Designing a small binder for an HK97 gp10 family protein

How can a small protein cover a surface that is both oily and charged? This site on an HK97 gp10 family protein mixes helices bearing leucine, isoleucine and methionine with several arginines and a stretch of strand. A partner has to bury nonpolar surface without stranding polar groups away from water.

The target sequence is: MGVRRTGDWDKARAKLTTGMGPRLATALRQATIRNALFLVREIQRGIRSQAPGGQAFVKLAESTIERKGSSKALIDTGFLVNAITQKIMADKAFVGLLRGTVNKDGEDMVNIGAVMEYGATIKHPNGATIVIPARPFLHPVMEKYREQILQNYREAIRSAL

The starting design, a 68-residue minibinder, is: MEDIVDEKLKLNINPNIGEDKKLVKDLIEIAKEVLKEFFEKNGDDFSATSRYDEESGTVYIDFRLKKR

Modelled complex:
């Protein structure tokens, strides 16, 4: 079979490429929402199990607990779990903690989450230094499910063509 | 060669899930991969360039189809 050129080819290519942008944008937005909801659930599961993405939390030393006093020195995982949410916006989805969410002690959960995710070095009023180790709860989940997230986007794009 | 289509796509694919900016880059490459697979299955050569505007969250894909 040789090379064949027809006017139908020009029309078919134009028709296929016309509207492709909006279809792809819609499919990508829907996949983003689905992945965001999935990630919220898996982040919450990781916190409840104390092993986000299969990576167990680092244990705090008993002396750290005693210096901070009672169980308030530990992150209240019940409040943290309930504070994990998503926010769906026109061009993106946010997954994480929203500023202004407070625990029962009035502490902003974004600050609590940051200390947990990244760790912190805190200077006491008496000059002592307290080191809180990182206990990541977001990044391990993202790493574990990265390929599934990407595959969901791949399937969404394919379905929109 | 008369059988060439040049086209521009404007996509909002800014999935700011976490702070993983590599995810956006991987999504752009997936989009080009799927488009290439689709058009080449139909017998056309596909080539593309892309750029990402982080402020607007917009990906621009300029692609060319060439009939074999």
């Amino acid at each position: 079979m040789g090379v064949r050129r027809t006017g139908d080819w020009d029309k078919a290519r134009a028709k296929l490429t016309t509207g492709m942008g909006p279809r792809l944008a819609t499919a990508l937005r829907q996949a983003t929402i689905r992945n965001a909801l999935f990630l919220v659930r898996e982040i919450q599961r990781g916190i409840r199990s104390q092993a986000p993405g299969g990576q167990a939390f680092v244990k705090l030393a008993e002396s750290t607990i005693e210096r901070k006093g009672s169980s308030k020195a530990l992150i209240d995982t019940g409040f943290l779990v309930n504070a994990i949410t998503q926010k769906i916006m026109a061009d993106k989805a946010f997954v994480g903690l929203l500023r202004g969410t407070v625990n029962k002690d009035g502490e902003d959960m974004v600050n609590i989450g940051a200390v947990m995710e990244y760790g912190a070095t805190i200077k006491h009023p008496n000059g002592a230094t307290i080191v809180i180790p990182a206990r990541p709860f977001l990044h391990p989940v993202m790493e574990k499910y990265r390929e599934q997230i990407l595959q969901n986007y791949r399937e969404a794009i394919r379905s929109a063509l | 060669m008369e059988d060439i289509v040049d086209e521009k796509l404007k996509l909002n694919i800014n999935p700011n899930i976490g702070e993983d900016k590599k995810l956006v880059k991987d999504l752009i490459e997936i989009a080009k991969e799927v488009l290439k697979e689709f058009f080449e299955k139909n017998g056309d050569d596909f080539s593309a360039t892309s750029r990402y505007d982080e402020e607007s969250g917009t990906v621009y894909i300029d692609f060319r189809l060439k009939k074999r």

All structures and outcomes here come from computation, and none has been measured. Each round makes one replacement in the template, the best design so far.

Round 1. What happens with I30F, in the binder's helix?

Result: The variant is far inferior by the score. Ile30 rests against target Leu150 and Arg154, whereas with Phe the binder cannot be placed reliably. A rigid aromatic ring may be too bulky for this spot between helices.

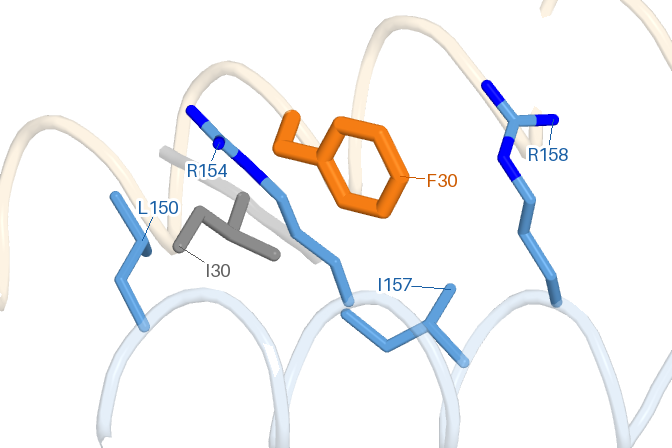
I30F with target Leu150, Arg154, Ile157 and Arg158, showing the old side chain in gray, the new one in orange and target residues in blue. In every panel, a dashed line is a polar contact in that particular model; the text goes by what most predictions agree on, which may be fewer bonds.

Round 2. How does E37Y, farther along that helix, fare?

Result: By the score, it is much inferior to the template. Glu37 forms a salt bridge with target Arg158, and the Tyr variant has no dependable pose. Losing the negative charge is a likely cause, though added bulk could contribute.

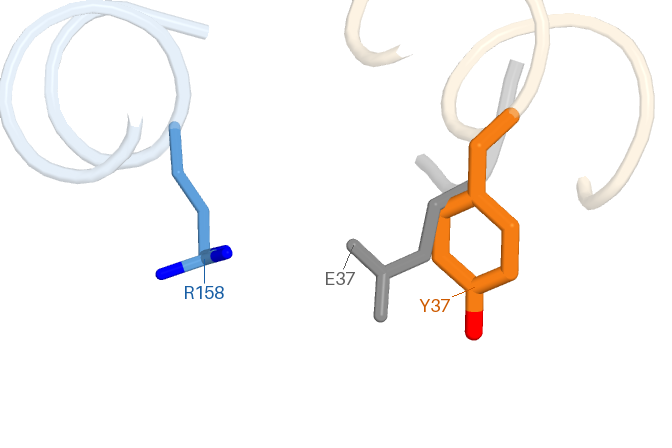
E37Y beside target Arg158.

Round 3. What does L27E do in the same helix?

Result: This design is inferior by a wide margin. Leu27 lies against target Leu150 and Tyr153; with Glu, no trustworthy complex emerges. Burying a carboxylate among these neighbors would probably cost it its water without supplying an opposite charge.

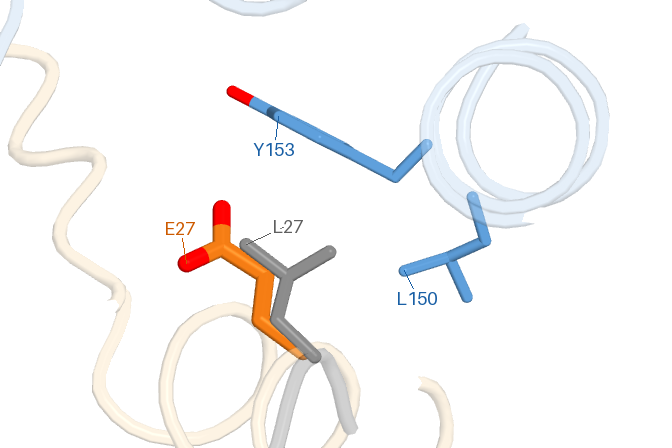
L27E with target Leu150 and Tyr153.

Round 4. What follows from D20Y, in the loop before the helix?

Result: The score rates it far inferior. Asp20 pairs with target Arg146, but Tyr20 finds no lasting contact and the binder shifts position. The charge pair may help to locate the starting design on the target.

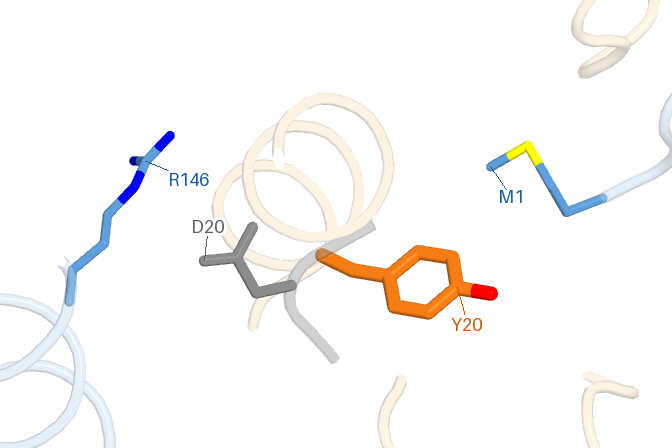
D20Y with target Met1 and Arg146.

Round 5. How does the binder's first strand respond to E7Y?

Result: The variant is superior by the score and becomes the template. Glu7 simply leans on target Thr17. Tyr7 keeps that contact and adds hydrogen bonds to Thr17 and the backbone of target Arg13, while the backbone of binder Asn42 also bonds to Arg13. The ring appears to supply packing surface while holding a hydroxyl within reach of polar partners.

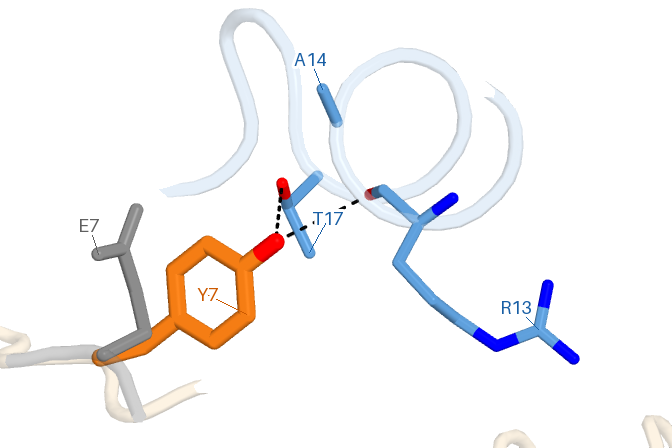
E7Y with target Arg13, Ala14 and Thr17.

Round 6. What is the effect of E33N, in the helix?

Result: It is inferior by the score. Glu33 makes a salt bridge with target Arg154, which the shorter, neutral Asn cannot replace. Some packing appears elsewhere, but binder Tyr7 loses its bond to target Arg13, and binder Leu23 leaves target Ile149. Removing a charge pair seems to loosen distant contacts too.

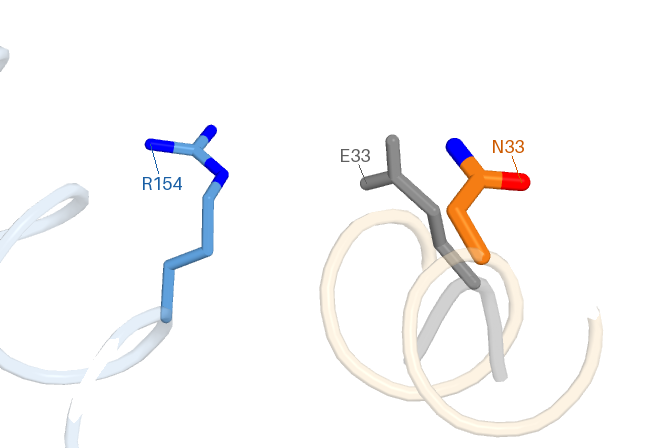
E33N beside target Arg154.

Round 7. What comes of N14Q, in the loop after the first strand?

Result: The two designs are about level, and the template stays. Asn14 touches target Lys92 and shares a backbone hydrogen bond with target Asp91. Gln14 lies against both but lacks that bond, and binder Phe38 loses touch with target Leu16. The new packing may offset these losses.

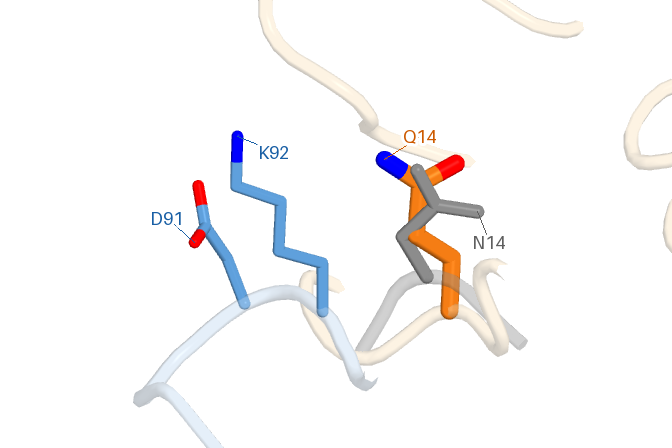
N14Q with target Asp91 and Lys92.

Round 8. What happens with Y7F, in the first strand?

Result: By the score, Phe is greatly inferior to Tyr. The hydrogen bonds to target Arg13 and Thr17 vanish, and Phe7 holds no stable contact. The binder moves, and its Asp3 and Val5 come off target Trp9. Since only a hydroxyl is removed, that group probably anchors the ring.

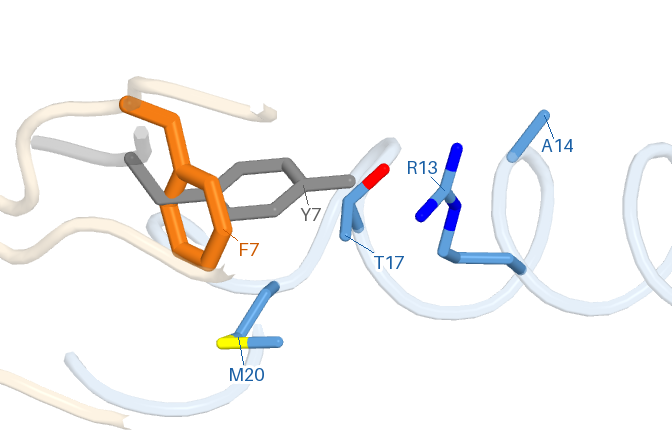
Y7F with target Arg13, Ala14, Thr17 and Met20.

Round 9. How does K67W, in the binder's third strand, compare?

Result: The replacement is far inferior by the score. Lys67 lies against target Trp9, and the Trp variant yields no reliable placement. A flexible, charged chain may suit this aromatic neighbor better than a second large ring, but the contacts do not settle the cause.

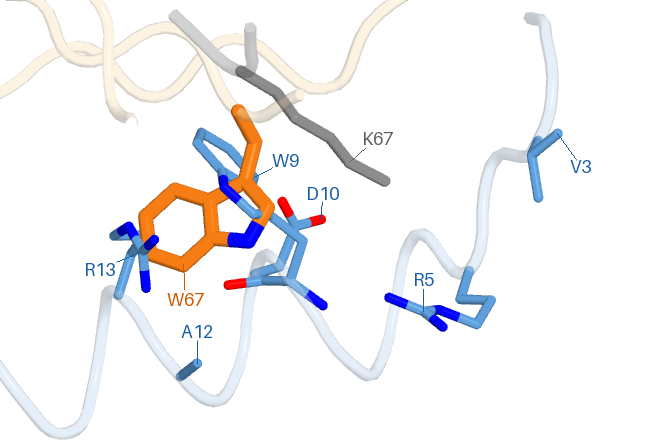
K67W, with the variant overlaid on the earlier design's pose, near target Arg5, Trp9, Asp10 and Arg13.

Round 10. What does Y7I do in the first strand?

Result: A much inferior score follows. Ile7 gives up the bonds to target Arg13 and Thr17 and meets target Leu28 in a shifted pose. Binder Asn12 gains backbone bonds with target Ala93 and Val95, but binder Asp3 and Val5 again leave target Trp9. Taken with Glu and Phe, this suggests that position 7 benefits from the ring and hydroxyl together.

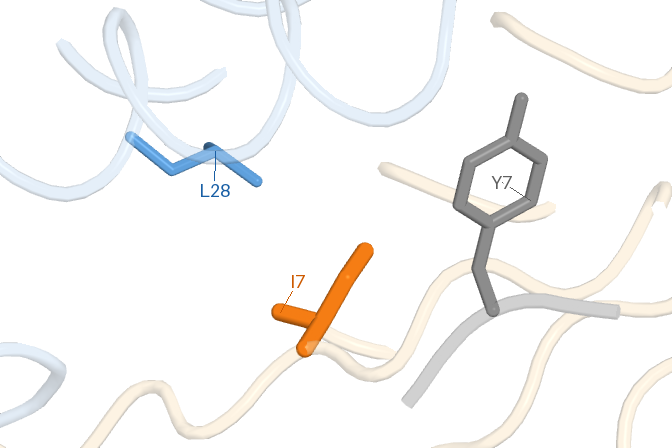
Y7I near target Leu28, with the old binder overlaid on the new pose.

Round 11. What about L23T, near the start of the helix?

Result: Thr proves far inferior by the score. Leu23 nestles against target Ile149 and Leu150, while Thr23 only grazes Leu150. Binder Tyr7 and Asn42 also lose their bonds to target Arg13. A shorter, more polar side chain probably leaves this oily patch underfilled.

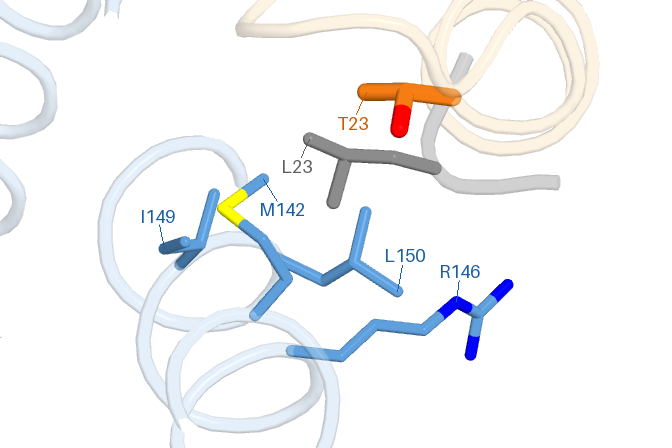
L23T with target Met142, Arg146, Ile149 and Leu150.

Round 12. How does A31I, in the middle of the helix, fare?

Result: The score rates it superior, and it is carried forward as the template alongside E7Y. Ala31 scarcely reaches target Ile157, whereas Ile31 presses against both Ile157 and Leu28. Filling space between two target helices plausibly outweighs a new close approach of like charges, binder Asp3 and target Asp10.

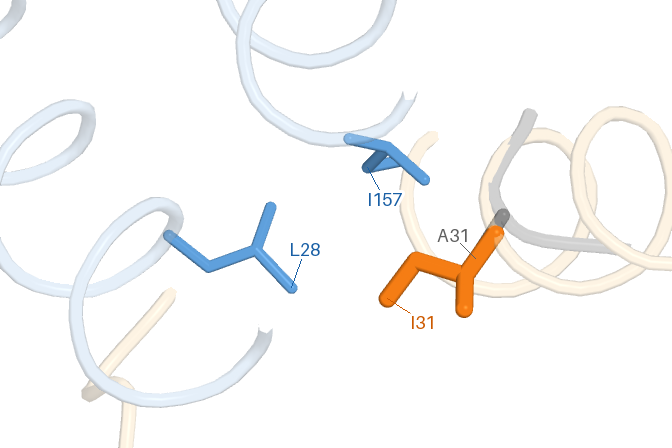
A31I with target Leu28 and Ile157.

Round 13. What follows from I17V, in the binder's loop?

Result: Val is inferior by the score. In the current template, Ile17 touches target Thr32, Ala93 and Tyr153; Val17 meets target Val95 instead. Binder Leu11 leaves target Leu24, and binder Ile13 and Asn14 lose hydrogen bonds to target Thr32 and Met89, respectively. One carbon fewer seems enough to reseat the loop.

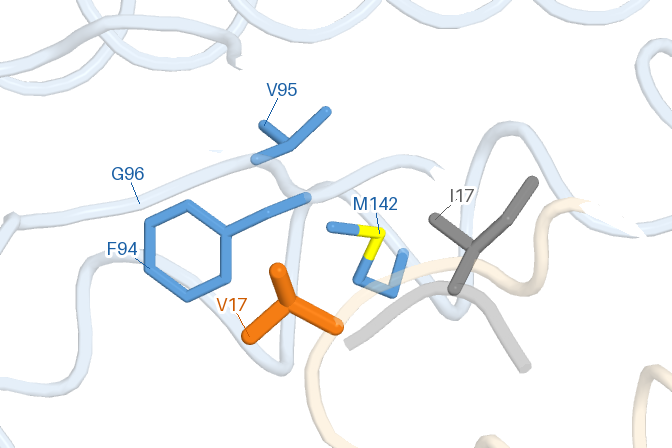
I17V with target Phe94, Val95, Gly96 and Met142, the old binder overlaid on the new pose.

Round 14. What is the effect of F38R, late in the helix?

Result: The variant scores as inferior to the template. Arg38 touches target Leu16 and Leu161 just as Phe38 does, but brings a charge to nonpolar neighbors, which is probably unfavorable. Despite some new packing elsewhere, binder Tyr7 and Ile13 lose their hydrogen bonds to target Thr17 and Thr32, respectively.

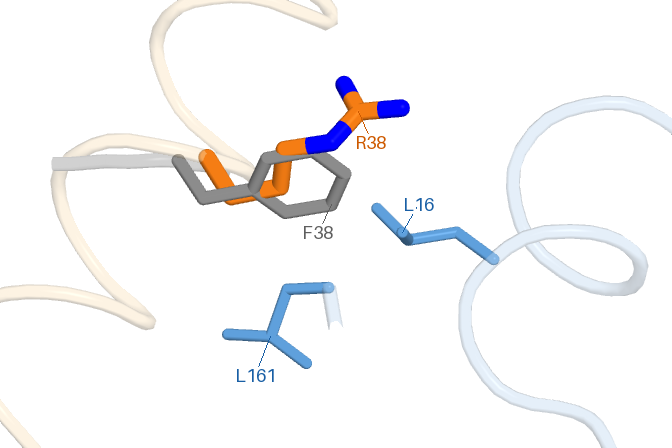
F38R with target Leu16 and Leu161.

Round 15. How does the loop respond to I17K?

Result: By the score, this design is inferior. Lys17 keeps no regular contact where Ile17 meets target Thr32, Ala93 and Tyr153, and binder Ile13 comes away from target Ala25, Leu28 and Thr32. A regained salt bridge between binder Glu33 and target Arg154 does not make up the difference. With the Val result, this suggests that both size and nonpolar character matter here.

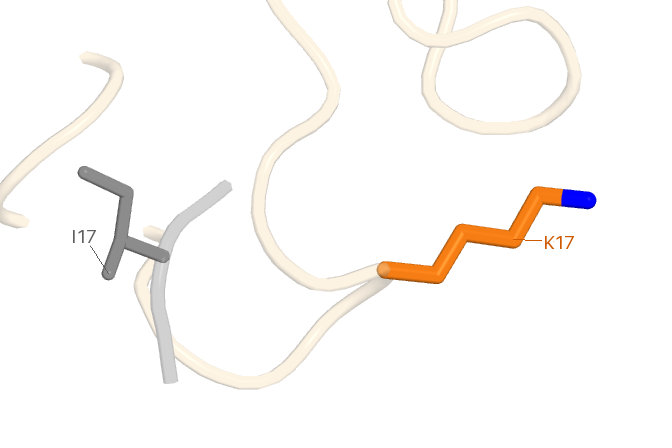
I17K, with the old binder overlaid on the new pose and no target residue near enough to draw.

Round 16. What comes of E19D, in the same loop?

Result: The score is essentially unchanged, so the template stands. Glu19 both lies against target Lys92 and forms a salt bridge with it, while Asp19 keeps just the bridge. Chain length appears to matter little so long as the charges can meet.

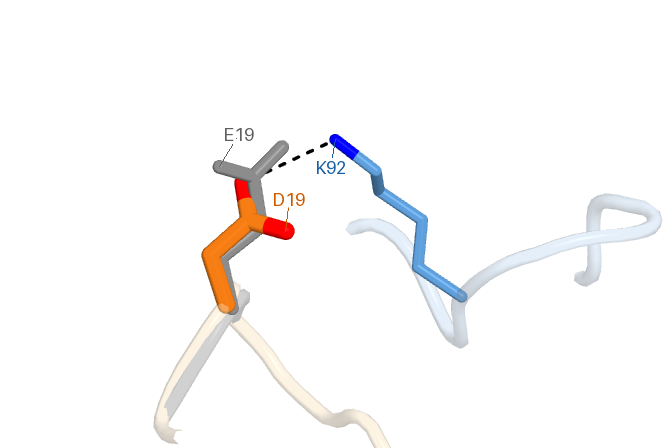
E19D beside target Lys92.

The best design overall carries E7Y and A31I. It is far superior to the start by the score, and its interface is predicted with confidence.

Its sequence is: MEDIVDYKLKLNINPNIGEDKKLVKDLIEIIKEVLKEFFEKNGDDFSATSRYDEESGTVYIDFRLKKR

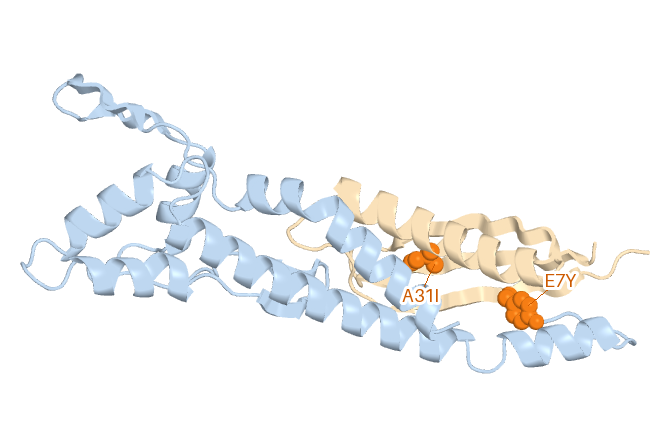
The whole final complex, with the target in pale blue, the binder in pale orange and the side chains that differ from the start as orange spheres.

What, then, does this target want? The predictions favor a nonpolar face on the binder's helix, with Leu23, Leu27, Ile30, Ile31 and Phe38 covering target Ile149, Leu150, Tyr153, Ile157, Leu28, Leu16 and Leu161. Fit matters: Ile is preferred to Ala at position 31, but also to the larger Phe at 30. The binder's loop is best served by Ile at 17.

On the binder's strands, the predictions favor Tyr7, hydrogen bonded to target Thr17, and Lys67 beside target Trp9. They also favor acidic side chains near the target's arginines, notably Glu37 opposite Arg158. Asp20 and Glu33 are preferred to the neutral residues tried, although their salt bridges are absent from the final model. There is some freedom near target Lys92, where binder position 14 accepts Asn or Gln and position 19 accepts Glu or Asp.

The changes the predictions disfavor are putting charge or polarity into the oily contacts, shortening the side chains that fill them, losing the hydroxyl of binder Tyr7, and placing large rings at binder positions 20, 30, 37 or 67.